Which side chains suit this response regulator? A minibinder redesign, step by step

The residue to notice first on this target is a phenylalanine in a loop, held between a proline and an alanine. The target is a bacterial response regulator, and the binder is an 85-residue minibinder.

Target sequence: MGLKFDKISVLVVDDTISMRNLITSVLEALGVGKVFQASNGEQGYNIFCQQNPDIVLVDWLMEPMNGIELTQKIRTTPGSPNKMVPIILVTGYSARPRVEEARDCGVTEFLVKPFAATDLTRRLQHVVNNPRNFIDYNGYFGPDRRRKADENYDGPRRREDDFDDAWSVG

Starting binder sequence: SKKELKKMFKKILQPLKDDDVKTLKKALEKASKKNPENRELFKYFVEFMEASIKGVEDEEEFEETRKVFIGTFEKVLKLIRASAQ

Modelled complex:
Amino acid sequence: MGLKFDKISVLVVDDTISMRNLITSVLEALGVGKVFQASNGEQGYNIFCQQNPDIVLVDWLMEPMNGIELTQKIRTTPGSPNKMVPIILVTGYSARPRVEEARDCGVTEFLVKPFAATDLTRRLQHVVNNPRNFIDYNGYFGPDRRRKADENYDGPRRREDDFDDAWSVG
Amino acid sequence: SKKELKKMFKKILQPLKDDDVKTLKKALEKASKKNPENRELFKYFVEFMEASIKGVEDEEEFEETRKVFIGTFEKVLKLIRASAQ
């Protein structure tokens, strides 16, 4: 288990030091090769640019620069070292409108607090093993949610699947 | 199914040594009384533990979860001990 992540680096961005420390502890217990920490979106972007992590794990509500704003900056800024980096949004809020807002901003996956070890492991495995195709359309640059099985409609079924993946705790 | 979850929870706790259990109880007491960040960290760790037990689907996944849980517990305990000094 732990050895499959030993060559992966993860940036954890969360302004709550206790949650950031828990997430870091879990990632290290999973055997993640390197964990970088940031306390807000501005510091997060600076470290992202310096370290070019393989995965970004970001909390939604932060100041300055929240998780959505950090995602947008990573996806759109010309100097970004990896505009297609997997971004996992960690949030305690489960309402559907917030989920759709995050996806419209280019978030790759969700992790709902409180989370299980298996939830975090599955998200890490998924983003490592299944790199998302990206689209650039009408000001959106992010993962393609219009995958092949639904060529003329991408409605509730995809959103329900995404919702179930994001809210797999309990 | 609830019986199976309770058996799995006992297996997670069984490898902890008596000294670790004493340290956990002392850390909980200190976290609740003295340091808001330690109290909050321990709260999140307990929530993580509870979610992890509910998320287990089979016995192989349980063993992997147990290893992650013990490793996470050891790291959290070190953080709490460091801040208590």

That phenylalanine is F115, between P114 and A116. Around it, the site takes in a target helix running from S18 to L30, another stretch around A117 to R122, and a few loop residues near the start of the chain. The binder meets it mainly with helices 3 and 4: F48 and A51 lie against F115, L41 and F45 reach L22, and E57 and E61 pair with R122.

Everything here, structures and outcomes alike, is computed; no effect has been measured in an experiment. Each step is compared with the incumbent, the best design so far. Changes are always in the binder.

1. The changes are L41I/A51R/E64V. On helix 3, L41 packs against the target's S18, N21 and L22, and A51 sits on F115 and A116. On helix 4, E64 has no steady contact. If L41I/A51R/E64V were made, predicted binding would probably be badly compromised, so the incumbent stays. I41 keeps only S18, V64 gains L3, and R51 spreads over P114, F115 and A116 with a hydrogen bond to the backbone of V169. E40 loses its hydrogen bond to S18. A likely factor is the loss of leucine's reach at 41, though the three changes can't be separated.

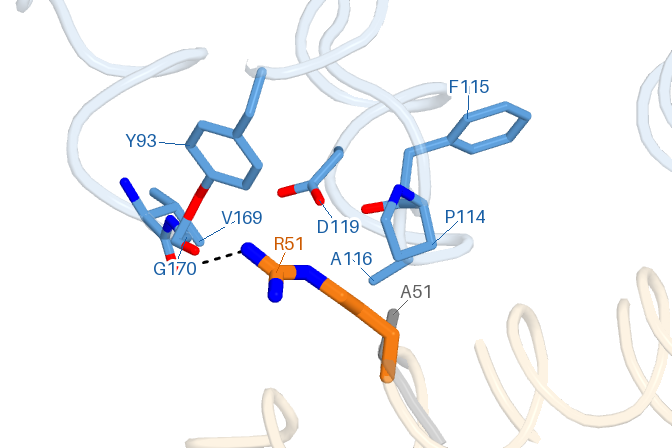
Close-up of A51R near the target's P114, F115, A116 and V169, with the old side chain in gray, the new one in orange and the target's residues in blue. The close-ups each come from a single predicted structure, whose polar contacts are dashed; some don't hold up in repeat predictions, and the text doesn't count them.

2. The changes are L41I/F45I/K75L. L41 touches S18, N21 and L22; F45, one turn along helix 3, packs on L22; K75 on helix 4 packs on S25 and E28 and forms a salt bridge with E28. When L41I/F45I/K75L is introduced into the incumbent, predicted binding is much weakened, and the incumbent stays. The model finds no placement it trusts, so new contacts can't be read. Leucine at 75 cannot pair with E28's charge, which may be part of the cost.

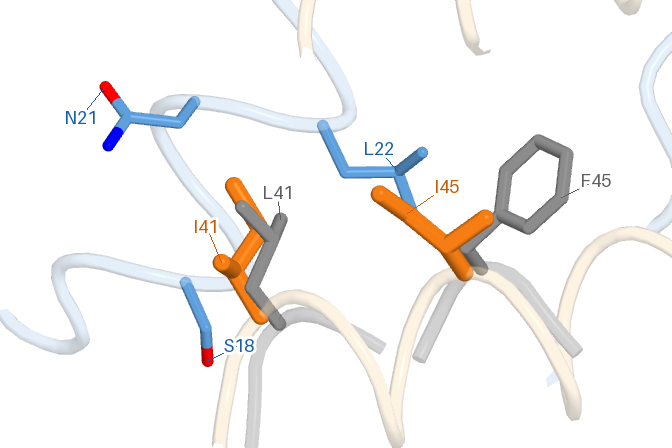
Close-up of L41I and F45I beside the target's S18, N21 and L22.

3. The changes are E40S/Y44F/F48Q, all on helix 3. E40 hydrogen-bonds to S18, Y44 packs on T16, S18 and M19, and F48 fills a patch made by V26, F115, A116 and A117. The model says E40S/Y44F/F48Q greatly weakens the predicted interface, and the incumbent stays. No reliable pose emerges. Polar glutamine is a poor match for F48's mostly greasy surroundings, which is a plausible reason but not an isolated one.

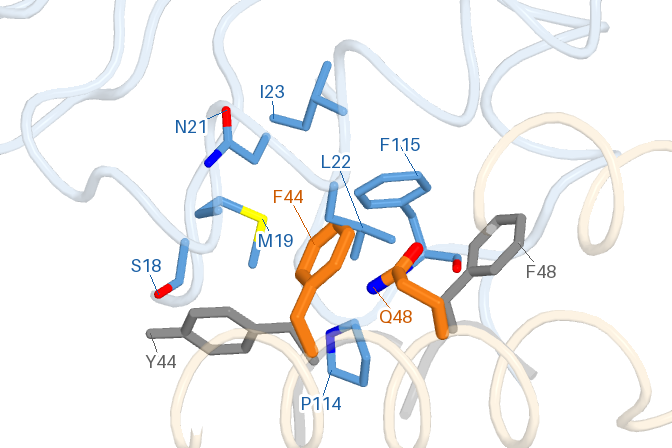
Close-up of F48Q and Y44F near the target's S18, M19, L22 and F115, with the variant laid onto the earlier design's pose.

4. The changes are E40S/E61H/V76H. E40 bonds to S18; E61 on helix 4 packs on T118 and forms a salt bridge with R122; V76, also on helix 4, only grazes L22 and S25. For the E40S/E61H/V76H variant, predicted affinity declines sharply, and the incumbent stays. The modelled complex is too uncertain to show contacts. Removing E61's negative charge opposite R122 is one likely contributor.

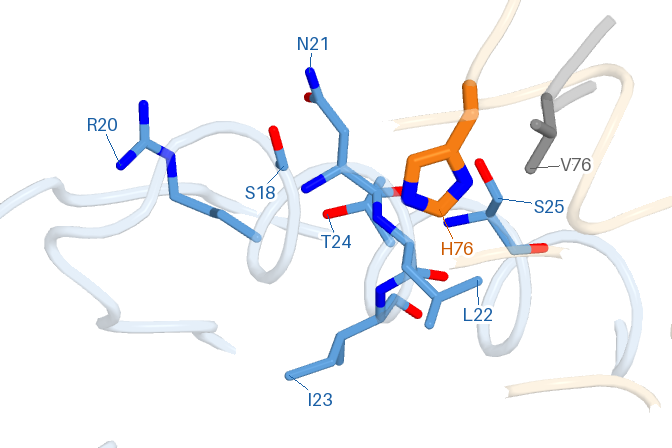
Close-up of V76H near the target's L22 and S25, with the variant laid onto the earlier design's pose.

5. The changes are Y44L/E47Y/E64V. Y44 packs on T16, S18 and M19, E47 on helix 3 brushes P114, and E64 touches nothing steadily. In this model, Y44L/E47Y/E64V appears to leave the binder about as good at binding the target as before, and the incumbent stays. L44 keeps S18 and M19 but drops T16, Y47 still only brushes P114, and V64 reaches M1. E40's hydrogen bond to S18 disappears. Leucine is probably greasy enough to cover M19, and the small gains and losses seem to cancel.

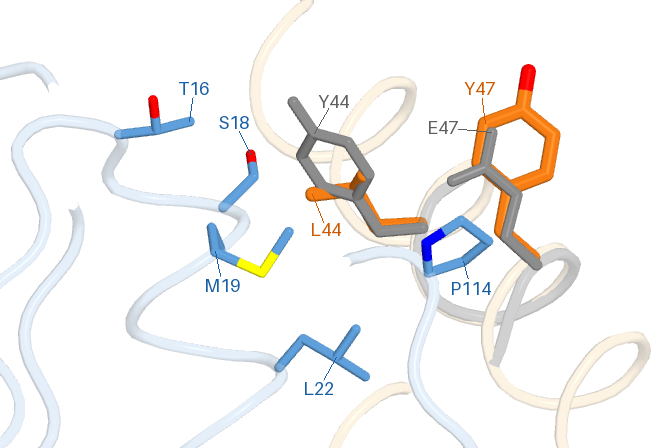
Close-up of Y44L and E47Y near the target's T16, S18, M19 and P114.

6. The changes are E37Y/L41M/F45Q. E37, in the loop before helix 3, packs on I17 and makes a hydrogen bond to S18 through its own backbone. L41 covers S18, N21 and L22, and F45 covers L22. As a result of E37Y/L41M/F45Q, much predicted affinity toward the target is lost, and the incumbent stays. The pose can't be trusted. Glutamine at 45 puts a polar group where phenylalanine met L22, a likely mismatch.

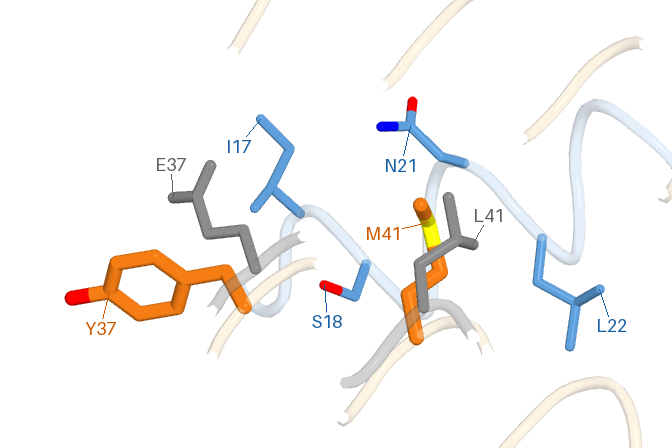
Close-up of L41M and E37Y near the target's I17, S18, N21 and L22, with the variant laid onto the earlier design's pose.

7. The changes are F48W/S52E/T72R. F48 packs on V26, F115, A116 and A117. S52, one turn further along helix 3, packs on A116, and its side chain hydrogen-bonds to the backbone of A117. T72 on helix 4 packs on S25 and V26. If F48W/S52E/T72R were made, predicted binding would probably be severely compromised, so the incumbent stays. No contacts can be assigned with confidence. All three replacements are larger, so crowding is a reasonable suspicion.

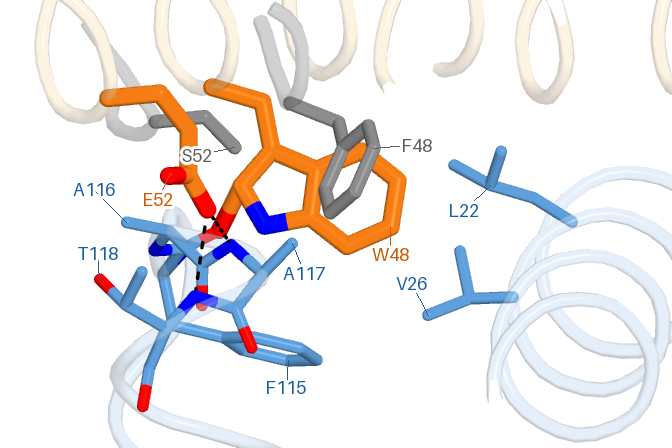
Close-up of F48W and S52E near the target's V26, F115, A116 and A117.

8. The changes are Y44V/E47D/L79F. Y44 touches T16, S18 and M19, E47 brushes P114, and L79 near the end of helix 4 packs on N21. When Y44V/E47D/L79F is introduced into the incumbent, predicted binding is weakened, plainly but not drastically, and the incumbent stays. V44 trades T16 for L22, D47 now packs on P114, and F79 stays on N21. F48 gains L22, while L41 loses it and E40 loses its hydrogen bond to S18. Valine's smaller size at 44 may matter, but the mixed contacts don't settle it.

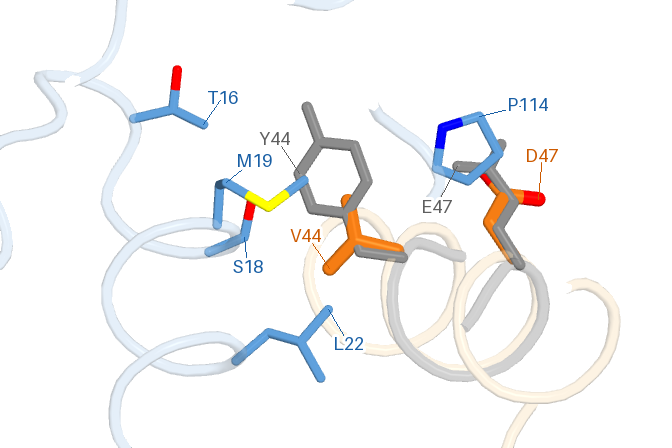
Close-up of Y44V and E47D near the target's T16, S18, M19, L22 and P114.

9. The changes are P36K/E57K/K75A. P36, in the loop before helix 3, touches nothing; E57, in the loop before helix 4, forms a salt bridge with R122; K75 packs on S25 and E28 and pairs with E28. The model says P36K/E57K/K75A leaves the predicted interface about as strong as before, and the incumbent stays. K36 and K57 make no steady contact, A75 keeps only S25, and E40 no longer packs on S18. Two salt bridges go at little apparent cost, perhaps because E61 also pairs with R122.

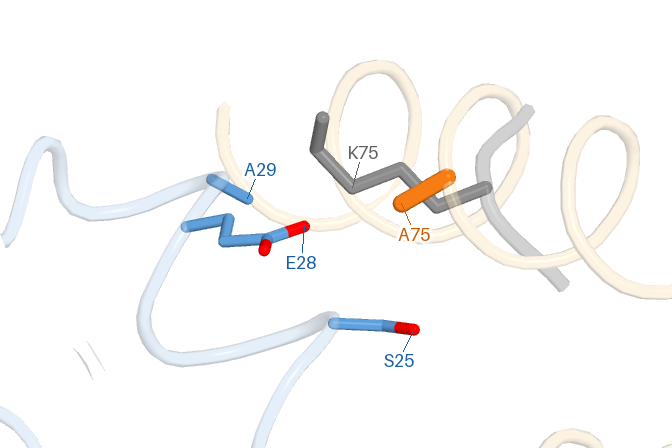
Close-up of K75A near the target's S25, E28 and A29.

10. The changes are Y44F/E64F/K75R. Y44 packs on T16, S18 and M19, E64 has no steady contact, and K75 packs on S25 and E28 with a salt bridge to E28. For the Y44F/E64F/K75R variant, predicted affinity improves, and all three changes are carried forward as the new incumbent. F44 keeps every contact of Y44, and R75 keeps those of K75. F64 is the new arrival, packing on L30, T118 and T121. That added greasy contact is the likeliest source of the gain, though it is not isolated.

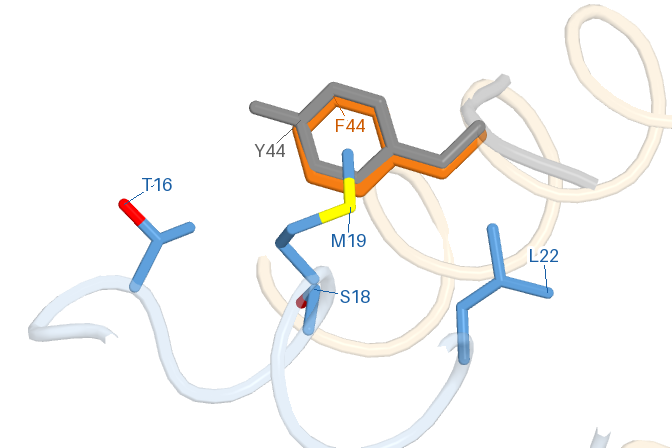
Close-up of Y44F near the target's T16, S18, M19 and L22.

11. The changes are L41E/A51W/F64I. L41 packs on S18, N21 and L22, A51 on P114 and F115, and F64 on L30, T118 and T121. In this model, L41E/A51W/F64I appears to leave the binder far worse at binding the target, and the incumbent stays. The whole pose shifts. E41 holds only S18, partly through a backbone hydrogen bond; W51 touches P114, F115 and A116 and bonds to P114's backbone; I64 loses L30. Charged glutamate is a likely misfit beside L22.

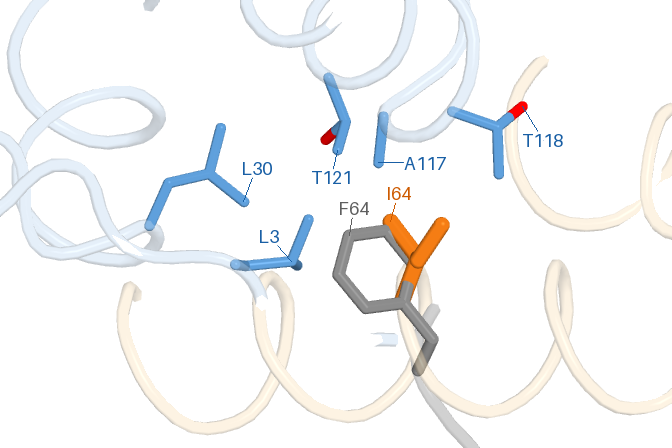
Close-up of F64I near the target's L30, A117, T118 and T121.

12. The changes are L24A/E50K/L79K. L24 on helix 2 and E50 on helix 3 touch nothing on the target, while L79 packs on N21. As a result of L24A/E50K/L79K, predicted affinity toward the target is gained, and all three changes are carried forward. K79 stays on N21 and adds a salt bridge with E28, and R75 now reaches A29. E37 loses both its contacts, and L41 lets go of N21. The new pairing of opposite charges is the likeliest help, but A24 and K50 could contribute in ways contacts don't show.

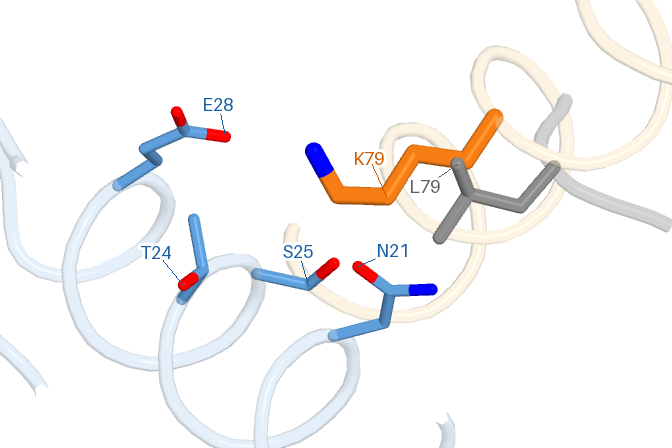
Close-up of L79K near the target's N21, T24, S25 and E28.

13. The changes are Q14E/E40Q/S83A. Q14 on helix 1 and S83 at the end of helix 4 touch nothing, and E40 packs on S18 and hydrogen-bonds to it. If Q14E/E40Q/S83A were made, predicted binding would probably be compromised, by a plain margin, so the incumbent stays. Q40 keeps both contacts with S18, E37 regains I17 and S18, L41 regains N21, and R75 loses A29. The contacts don't explain this decline.

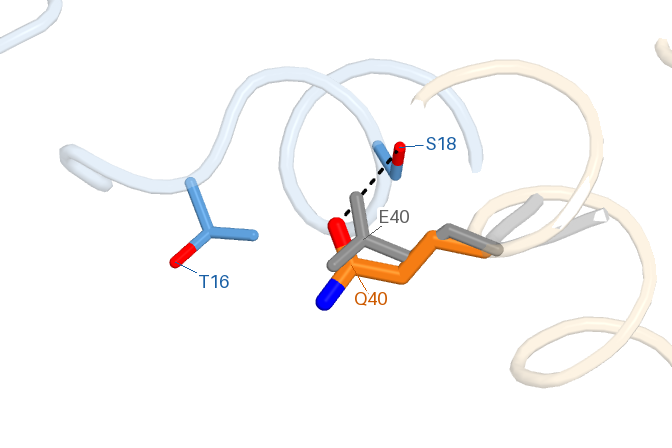
Close-up of E40Q near the target's T16 and S18.

14. The changes are E40V/A51R/S52Q, all on helix 3. E40 bonds to S18, A51 packs on P114 and F115, and S52 packs on A116 and bonds to A117's backbone. When E40V/A51R/S52Q is introduced into the incumbent, predicted binding is greatly weakened, and the incumbent stays. The model can't settle the complex. Valine cannot replace E40's side-chain hydrogen bond, and the two longer side chains may crowd the loop.

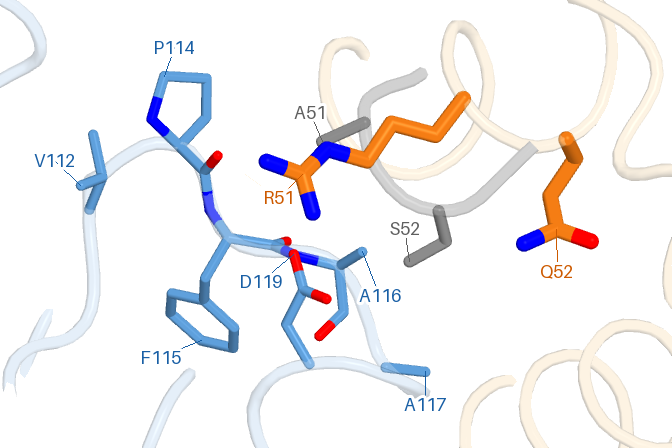
Close-up of A51R and S52Q near the target's P114, F115, A116 and A117, with the variant laid onto the earlier design's pose.

15. The changes are E47S/A51L/F64V. E47 grazes P114, A51 packs on P114 and F115, and F64 now covers M1, L3, L30, A117, T118 and T121. The model says E47S/A51L/F64V weakens the predicted interface severely, and the incumbent stays. No dependable contacts remain to read. Valine is much smaller than phenylalanine and probably can't cover so broad a patch.

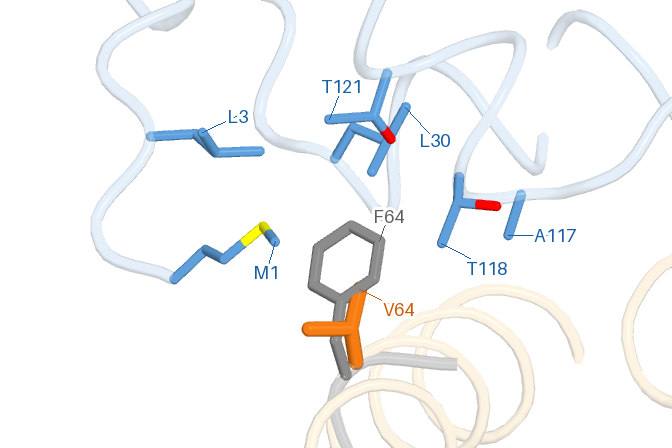
Close-up of F64V near the target's M1, L3, L30, A117, T118 and T121, with the variant laid onto the earlier design's pose.

16. The changes are E40L/F48L/T65D. E40 bonds to S18, F48 packs on V26, F115 and A117, and T65 on helix 4 only skims T118. For the E40L/F48L/T65D variant, predicted affinity declines steeply, and the incumbent stays. The pose is unresolved. Leucine is greasy but lacks the aromatic ring that F48 sets against F115, a possible part of the loss.

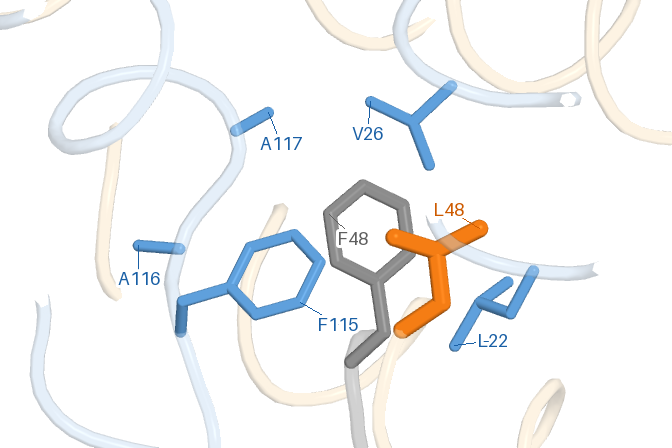
Close-up of F48L near the target's V26, F115, A116 and A117, with the variant laid onto the earlier design's pose.

17. The changes are F44Y/F48D/F64V. F44 packs on T16, S18 and M19, F48 on V26, F115 and A117, and F64 on its six-residue patch from M1 to T121. In this model, F44Y/F48D/F64V appears to leave the binder much worse at binding the target, and the incumbent stays. Again no trustworthy pose appears. A charged aspartate facing V26 and F115 is the most obvious mismatch.

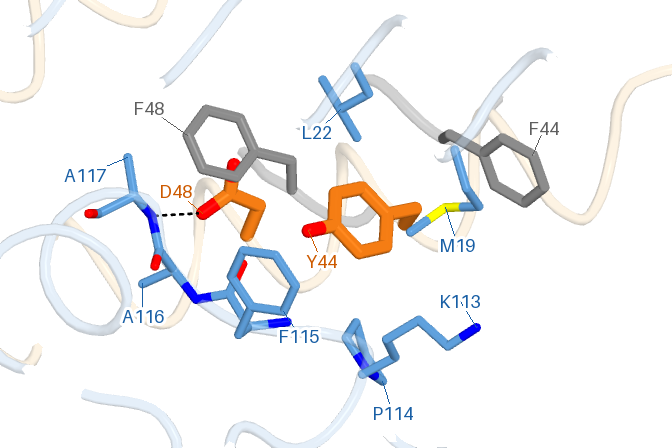
Close-up of F44Y and F48D near the target's M19, L22, F115 and A117.

18. The changes are E40L/E61K/T72H. E40 bonds to S18, E61 forms the salt bridge with R122, and T72 packs on S25 and V26. As a result of E40L/E61K/T72H, predicted affinity toward the target is lost by a wide margin, and the incumbent stays. The contacts can't be resolved. Lysine at 61 would put positive charge near positive R122, a likely repulsion.

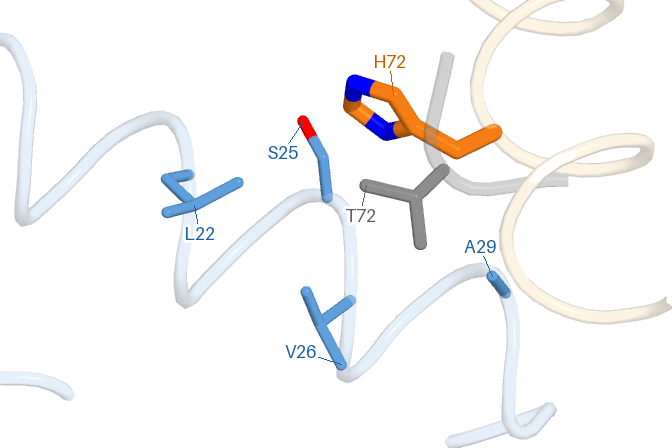
Close-up of T72H near the target's L22, S25 and V26, with the variant laid onto the earlier design's pose.

The best design is therefore the one from step 12, carrying Y44F/E64F/K75R and L24A/E50K/L79K, and it is predicted to bind better than the start.

Final binder sequence: SKKELKKMFKKILQPLKDDDVKTAKKALEKASKKNPENRELFKFFVEFMKASIKGVEDEEEFEFTRKVFIGTFERVLKKIRASAQ

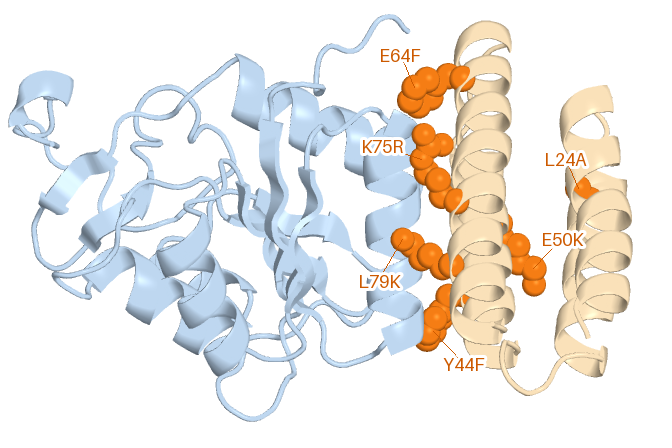
The whole final complex, with the target in pale blue, the binder in pale orange, and the side chains that differ from the start (L24A, Y44F, E50K, E64F, K75R and L79K) as orange spheres.

What does this target want from a binder? The predictions favor a greasy stripe along helix 3: leucine at 41 and phenylalanine at 45 for L22, and phenylalanine at 48 for V26, F115 and A117. Every replacement tried at these three came with a large predicted loss, though always alongside other changes. Position 44 is more forgiving: tyrosine, phenylalanine and leucine all appear in designs that hold up, while valine came with a decline.

Near the F115 loop, small residues look safest. Keep alanine at 51 and serine at 52, since bigger side chains there appear only in failing combinations. The same caution applies to threonine at 72, beside S25 and V26.

On helix 4, phenylalanine at 64 is favored for the patch from M1 to T121; once it is in place, shrinking it to isoleucine or valine goes with large losses. Charge should complement the target: glutamate at 61 for R122, and lysine at 79 for E28, with arginine at 75 packing alongside. Not every charge pair looks essential, because losing those at 57 and 75 together changed little. Glutamate at 40 is worth keeping for S18, although even glutamine, which preserves the contacts, came with a decline that remains unexplained.

Since the changes were always made in threes, treat each position's lesson as a strong hint rather than an isolated effect.